Nanobody variants against a Salinisphaera RNA 2',3'-cyclic phosphodiesterase

The target was RNA 2',3'-cyclic phosphodiesterase from Salinisphaera.

Target sequence: MTAGDESKRQRLFFALWPPADVAERIAEIGRTLDGPGAVVPCDKLHVTLAFHGACDPAGRDALLARAEHVTIAPFDLVFDRLDGFDKPRLIWLGLSRPPAALFELAEFLRADTLDPRAFVPHITLQRRAGPISARPVAPIAWRAREFVLAESGARGVPGGYRILARWPLAGEA

Starting nanobody, numbered sequentially rather than by an antibody scheme: QLQLVESGGGLVQAGGSMRLSCAASRNIASFALGWHRQAPGKQRELVAKIGRTTPSYADSVKGRFTISRDNTKNTVYLQMNSLKVEDTAVYYCAAFDWWLDELYWGQGTQVTVSS

Co-folded model of the target and the binder:
Amino acid sequence: MTAGDESKRQRLFFALWPPADVAERIAEIGRTLDGPGAVVPCDKLHVTLAFHGACDPAGRDALLARAEHVTIAPFDLVFDRLDGFDKPRLIWLGLSRPPAALFELAEFLRADTLDPRAFVPHITLQRRAGPISARPVAPIAWRAREFVLAESGARGVPGGYRILARWPLAGEA
Amino acid sequence: QLQLVESGGGLVQAGGSMRLSCAASRNIASFALGWHRQAPGKQRELVAKIGRTTPSYADSVKGRFTISRDNTKNTVYLQMNSLKVEDTAVYYCAAFDWWLDELYWGQGTQVTVSS
Repeated sequence: MTAGDESKRQRLFFALWPPADVAERIAEIGRTLDGPGAVVPCDKLHVTLAFHGACDPAGRDALLARAEHVTIAPFDLVFDRLDGFDKPRLIWLGLSRPPAALFELAEFLRADTLDPRAFVPHITLQRRAGPISARPVAPIAWRAREFVLAESGARGVPGGYRILARWPLAGEA
Repeated sequence: QLQLVESGGGLVQAGGSMRLSCAASRNIASFALGWHRQAPGKQRELVAKIGRTTPSYADSVKGRFTISRDNTKNTVYLQMNSLKVEDTAVYYCAAFDWWLDELYWGQGTQVTVSS
């Protein structure tokens, strides 16, 4: 990419956003964990499907076009375990039995990313967290019926998200 | 801050070969690396990527293109064989730091394949 108008670049990612009532139940788990971590607020809880990074308008338009071709039907999510990453240090809510459709959706939306990390579906509950041992928790479930394209805020202002577009998961299985 | 500079582009006959290089301004061992291209009137597309060891390719170039990296020279390469007119595009080098979620781009190099 040639040097262009840096003010038009957006940090973009695809995600599943939980319904508000489900998000509040998840947020309670994050607020009750002991330790030094910064709790992720209810309205910022999500499952990242594919991070695409800094995109100019042409890059954004390519992502919008790709999303139009998703043909994955709605699927159930059951979040039932706590775990953590060491780098970056996070505590997150995950699935002991993630559905195949979730991996298929993420794989399709990640096709053009350089991100080499294996897809580990999770909802970050705390950032800059203390250590945690993996353990089960009472399940929190919802049915994924749509996915979004979201913008992460300016690099110097972490934590802000704006949903730019939504697509239904096609069909009824 | 990572600077990426592509070189090796130019004019080539269909069926020919060309090697693109991308020099990085600092150590790239911790980056995922890739090549994208943008043909006239088309959207930018990923052509090849390589993490620590395993490359992957777009279907349109499998078997013809090879991505490689030399961490000691801070350089990533794209070997392009059996070139076709539809490979004509500006080719961009990209680097992704997954620890910082930072994506860096080169300025691009023109590849023109004539029949």

Nothing was measured at the bench; all structures and effects on binding are computed predictions.

The first variant carried A95F in CDR3, and its predicted affinity was lower than that of the starting design. The mutation replaced a methyl group with a bulky aromatic side chain at the base of the loop. Neither sequence could be placed reliably on the target, so no contacts were available to explain the difference. The starting design remained the parent.

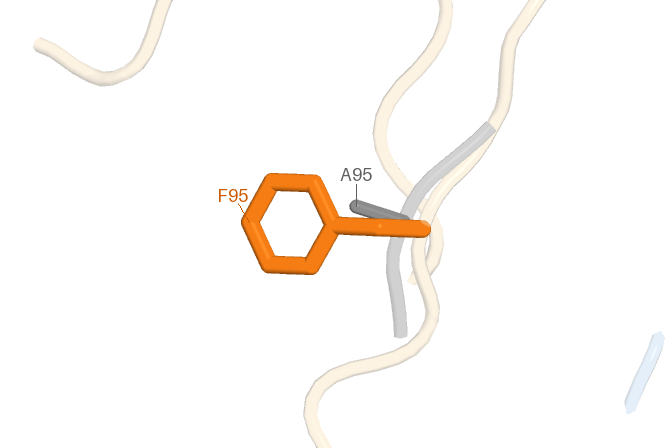
A95F with the old binder laid onto the new pose, the old side chain gray and the new one orange; target residues, blue in the close-ups, are too distant to appear here. Only one of the repeated predictions is pictured each time, with dashes for its possible hydrogen bonds; only those that persist from model to model count as bonds in the text.

D101I, also in CDR3, was predicted to weaken binding. It exchanged a small acidic side chain for a branched hydrophobic one. The binding mode was uncertain both before and after, so the loss could not be traced to a particular interaction, and the mutation was dropped.

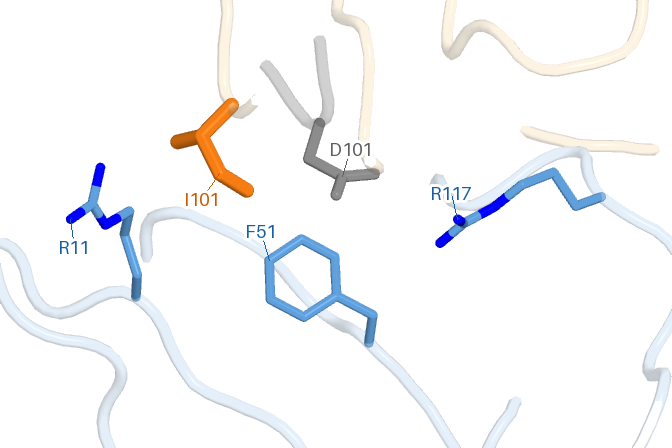
Binder mutation D101I with target residues R11, F51 and R117.

With L33V in CDR1, predicted binding was improved. The nanobody now took up a well-defined position on the target, in which V33 only grazed target L114. So marginal a contact was unlikely to account for the gain directly. The shorter, beta-branched valine may instead have fitted the nanobody's own fold better and helped to position its neighbours. This variant became the parent.

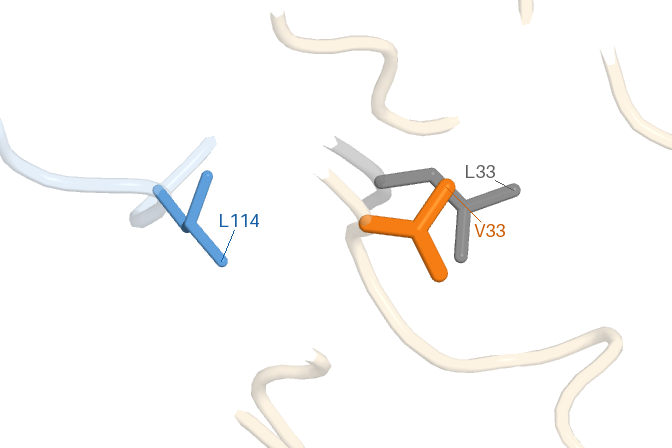
Binder mutation L33V with target L114.

The CDR3 mutation L100V gave a higher predicted affinity. L100 had brushed against target R11, whereas V100 had no consistent partner on the target. Elsewhere, framework residue Q43 began to pack against A65 in a target helix. The leucine seemed to have contributed little, and shortening it may have let the nanobody settle differently, although the local contacts did not establish this. L100V was carried forward with L33V.

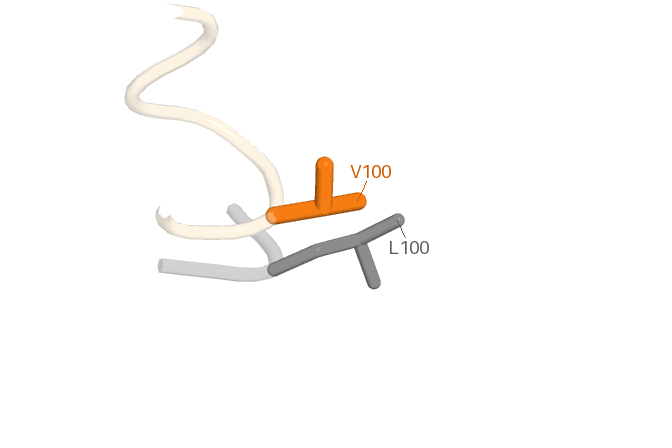
Binder mutation L100V, with no target residue near enough to be drawn.

Predicted binding was greatly reduced by G34Y in CDR1. In the parent, G34 lay just within reach of target L114; with tyrosine there, the complex could no longer be modelled with confidence. Glycine has no side chain, and a phenol ring probably needed room already taken by the target loop or by the nanobody itself. Glycine was retained.

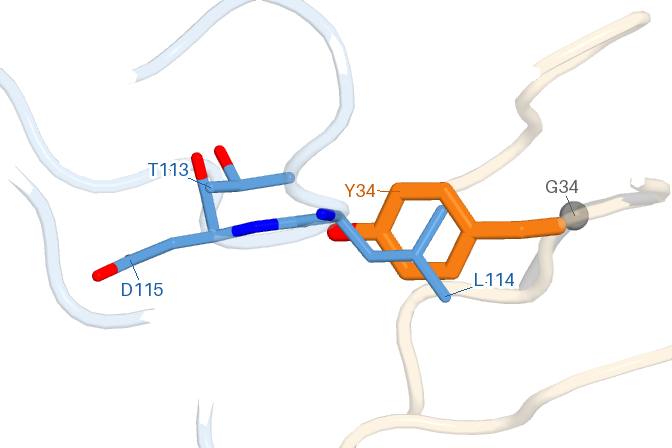
The G34Y variant laid onto the parent's pose, with target T113, L114 and D115.

A32R, in the same loop, was far inferior to the parent by the score. The methyl group of A32 had rested against target L114 and P116, two nonpolar residues of a surface loop, and the arginine variant had no reliable binding mode. A long, charged side chain was presumably both too large and too polar for this close hydrophobic contact. The parent was kept.

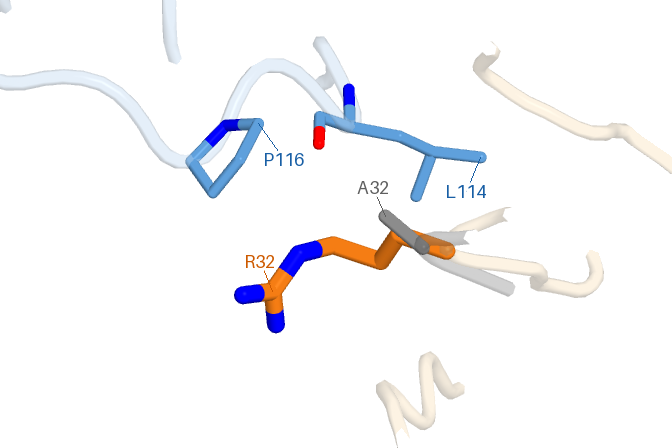
Binder mutation A32R with target L114 and P116.

D101Y in CDR3 was predicted to weaken binding severely. In the parent, D101 formed a salt bridge with target R117, lay against target F51 and made a backbone hydrogen bond to target R11. With tyrosine, the placement of the nanobody became uncertain. An aromatic ring could in principle pack with a phenylalanine, but it carries no charge to pair with an arginine. Loss of that pairing, perhaps compounded by bulk, was the likely cause, and the mutation was discarded.

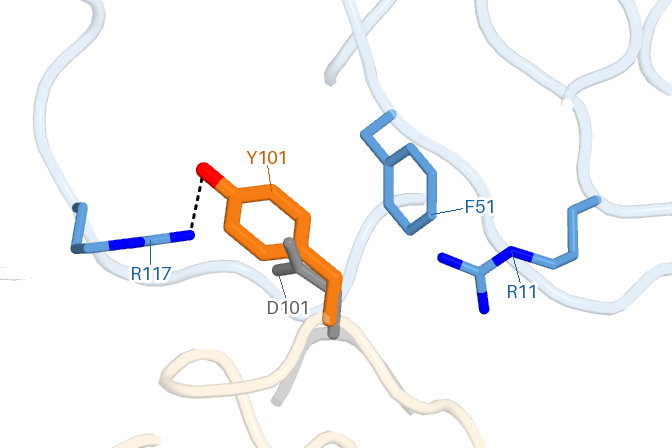
Binder mutation D101Y with target R11, F51 and R117.

At the neighbouring CDR3 position, E102D lowered predicted affinity. E102 had made a salt bridge with R11 on a target strand, while D102 held no persistent contact with the target. The charge was the same, but aspartate is shorter by one methylene group, which apparently left the carboxylate out of reach of the arginine. Glutamate stayed in the parent.

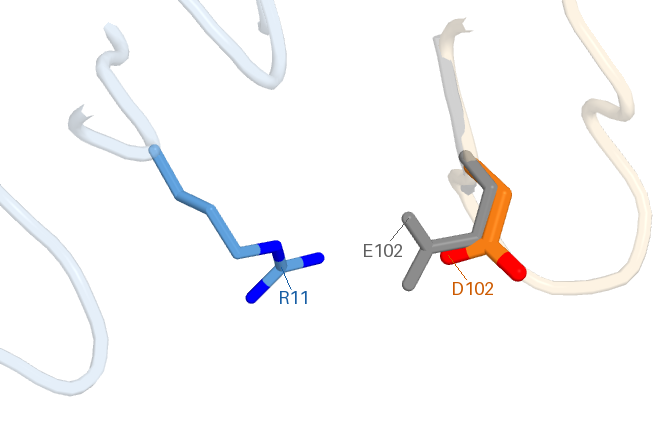
Binder mutation E102D with target R11.

D101I was tried again, now in the parent carrying L33V and L100V, and predicted binding was sharply reduced. The aspartate's contacts with target R11, F51 and R117 gave way to a complex with no dependable geometry. Isoleucine is smaller than tyrosine yet fared similarly, which pointed to the missing negative charge beside target R117 as their shared defect. The variant was set aside.

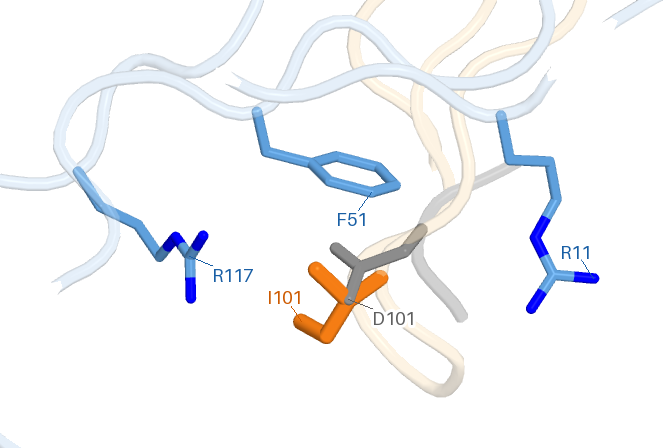
Binder mutation D101I shown beside target R11, F51 and R117.

W99R in CDR3 was predicted to strengthen binding. W99 had packed against target K87, whereas R99 made no lasting contact with the target; meanwhile, binder R52 in CDR2 came to lie against target P116. The improvement therefore did not appear to come from a new salt bridge. Arginine may have suited a solvent-facing position better than tryptophan, or giving up the K87 contact may have let the binder sit closer to P116. W99R joined the parent.

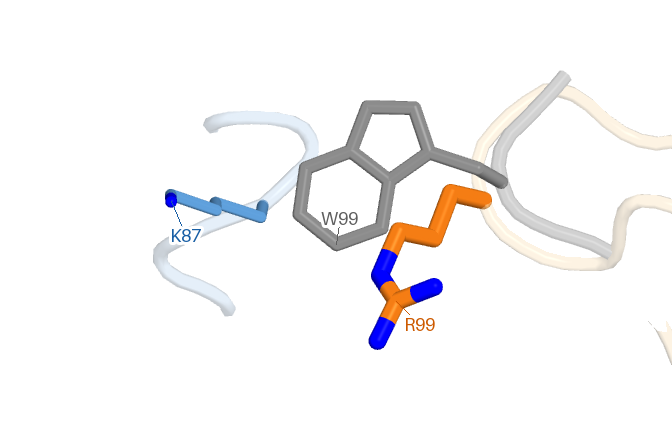
Binder mutation W99R with target K87.

Predicted affinity was much lower with A95D at the base of CDR3. A95 had made only glancing contact with target L114, but the aspartate variant could not be positioned with any certainty. A carboxylate near a leucine, with no evident countercharge, would be costly to bury. Together with the earlier result for phenylalanine, this suggested that position 95 needed to be both small and nonpolar. Alanine was retained.

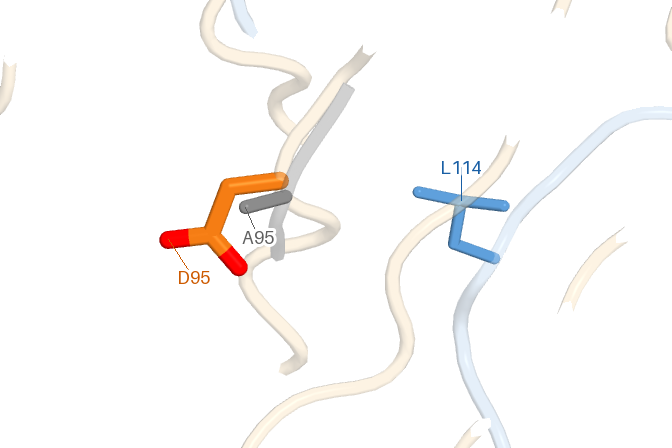
The A95D variant laid onto the parent's pose, with target L114.

The CDR1 variant V33M was far inferior by the score. Methionine, like valine, only skimmed target L114, but the packing of binder R52 against target P116 was lost. The direct contacts did not explain a drop of this size. Since valine had outperformed both leucine and methionine, longer side chains here may have displaced nearby parts of the nanobody that faced the target loop. V33 was kept.

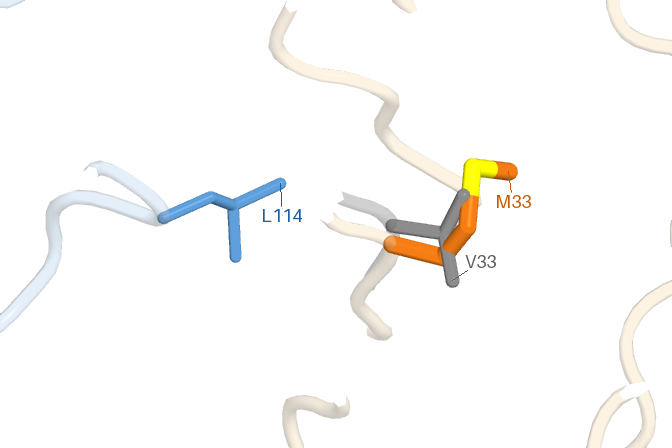
Binder mutation V33M with target L114.

F96R in CDR3 greatly reduced predicted binding. The ring of F96 had been seated against target F51, L114 and D115, spanning a strand and the adjacent loop. With arginine, no trustworthy arrangement of the complex emerged. The mutation probably removed central hydrophobic packing while placing a charge in a largely nonpolar site, and it was not carried forward.

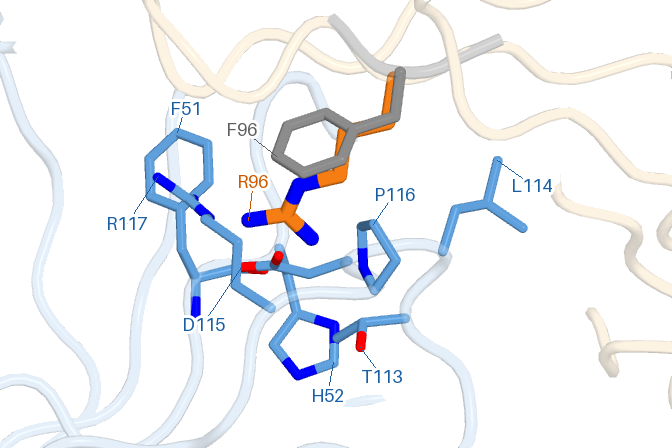
The F96R variant laid onto the parent's pose, with target F51, H52 and T113 through R117.

With D101E in CDR3, predicted binding was essentially unchanged. E101 preserved the salt bridge with target R117, the packing against target F51 and the backbone hydrogen bond to target R11. It also packed against R117, while binder W98 lost its backbone hydrogen bond to that residue, and these changes may have offset each other. The contrast with isoleucine and tyrosine supported the idea that charge mattered more here than exact length. With no clear gain, the parent kept D101.

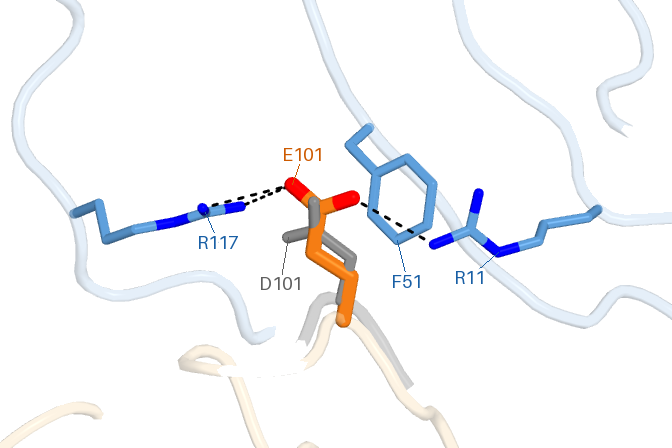
Binder mutation D101E with target R11, F51 and R117.

D101P at the same position gave a far lower predicted affinity. In place of the aspartate's contacts with target R11, F51 and R117, there was no well-defined interface. Proline removed the negative charge, as isoleucine and tyrosine had. It also lacks a backbone amide hydrogen and restricts loop shape, either of which could have disturbed the hydrogen bond to R11. The mutation was dropped.

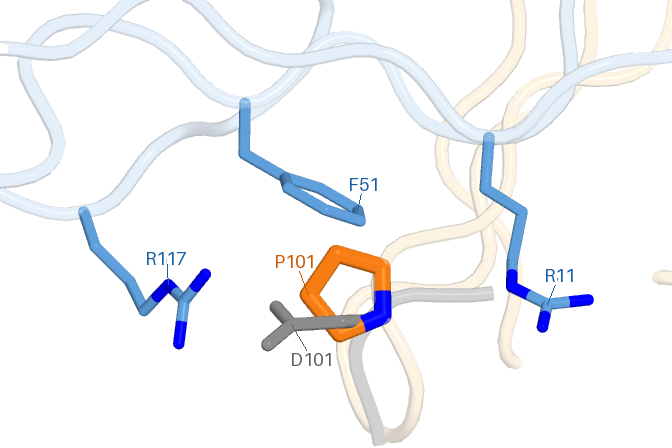
Binder mutation D101P with target R11, F51 and R117.

In CDR2, G51F was superior to the parent by the score. Binder G51 had scarcely reached target P116, whereas the new phenylalanine packed against it. Binder F96 also gained contact with P116, and binder R52 lost its own. Aromatic rings pair well with the ring of proline, so the gain plausibly came from surrounding P116 with a better-matched nonpolar surface. G51F was added to the parent.

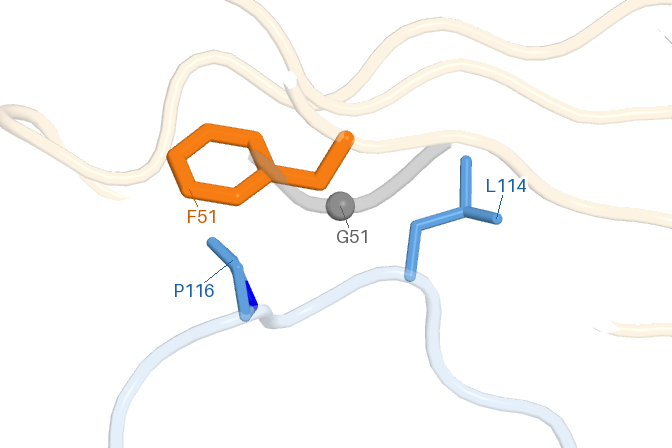
Binder mutation G51F with target L114 and P116.

F96K in CDR3 was predicted to weaken binding greatly. In this parent, F96 contacted target F51, L114, D115 and P116, and the lysine variant had no convincing placement on the target. The result echoed that for arginine: a flexible, positively charged chain seemed unable to stand in for a flat hydrophobic ring at this site. F96 was retained.

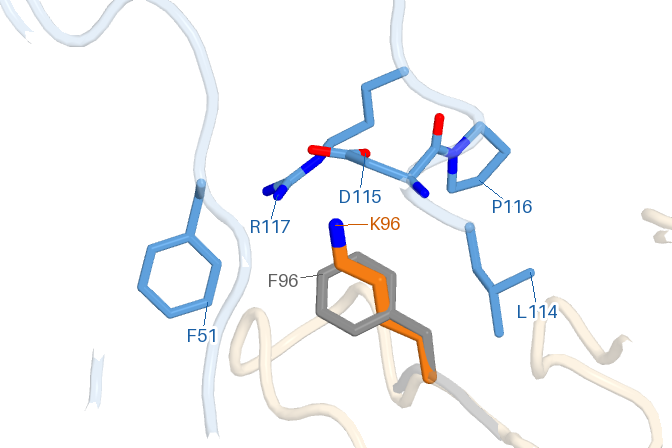
The F96K variant laid onto the parent's pose, with target F51 and L114 through R117.

Predicted binding was reduced by L103A in CDR3. L103 had been in loose contact with target H52, A54 and L114, while A103 packed against target G53 and A54. Those firmer contacts did not explain the decline. Leucine may have helped to shield the edge of the hydrophobic patch near L114, or to support the shape of CDR3, and it was kept.

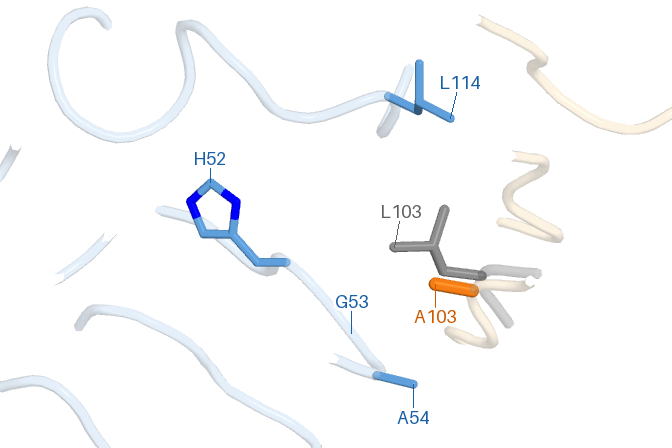
Binder mutation L103A with target H52, G53, A54 and L114.

The best design overall carried L33V, G51F, W99R and L100V. Its predicted affinity was far higher than that of the starting design, and its interface was modelled with confidence.

Final sequence: QLQLVESGGGLVQAGGSMRLSCAASRNIASFAVGWHRQAPGKQRELVAKIFRTTPSYADSVKGRFTISRDNTKNTVYLQMNSLKVEDTAVYYCAAFDWRVDELYWGQGTQVTVSS

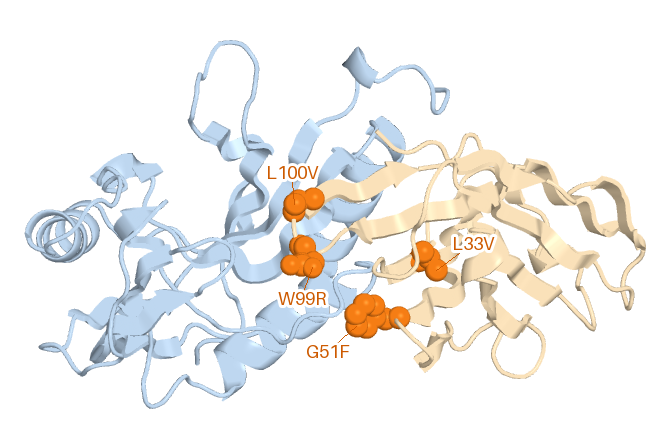
The whole final complex, with the target pale blue, the binder pale orange and the side chains that differ from the start as orange spheres.

Taken together, the predictions favored a binder that covered target L114 and P116 with closely fitting nonpolar side chains. Binder A32 supplied a small one, binder F51 set a ring against the proline, and binder F96 linked that loop to target F51. Beside this patch, the predictions favored acids facing the target's arginines: aspartate or glutamate at binder position 101 for R117, and the longer glutamate at 102 for R11.

Other binder residues supported the modelled interface but were never varied, so their preferences remained untested. W98 lay against target P116 and R117 and made a backbone hydrogen bond to R117, while K49 hydrogen-bonded to the backbone of target T113 and contacted L114. From the framework, H36 and L46 engaged target D112, Q43 met target A62 and A65, R44 formed a salt bridge with target D56, and W105 contacted target R9 and A54.

Where the binder made little direct contact, the predictions favored valine at 33 and 100, glycine at 34, alanine at 95, arginine at 99 and leucine at 103. The changes they argued against were larger side chains at 32, 33, 34 or 95, charges placed against the L114 patch from 32, 95 or 96, shorter side chains at 102 or 103, and loss of the negative charge at 101.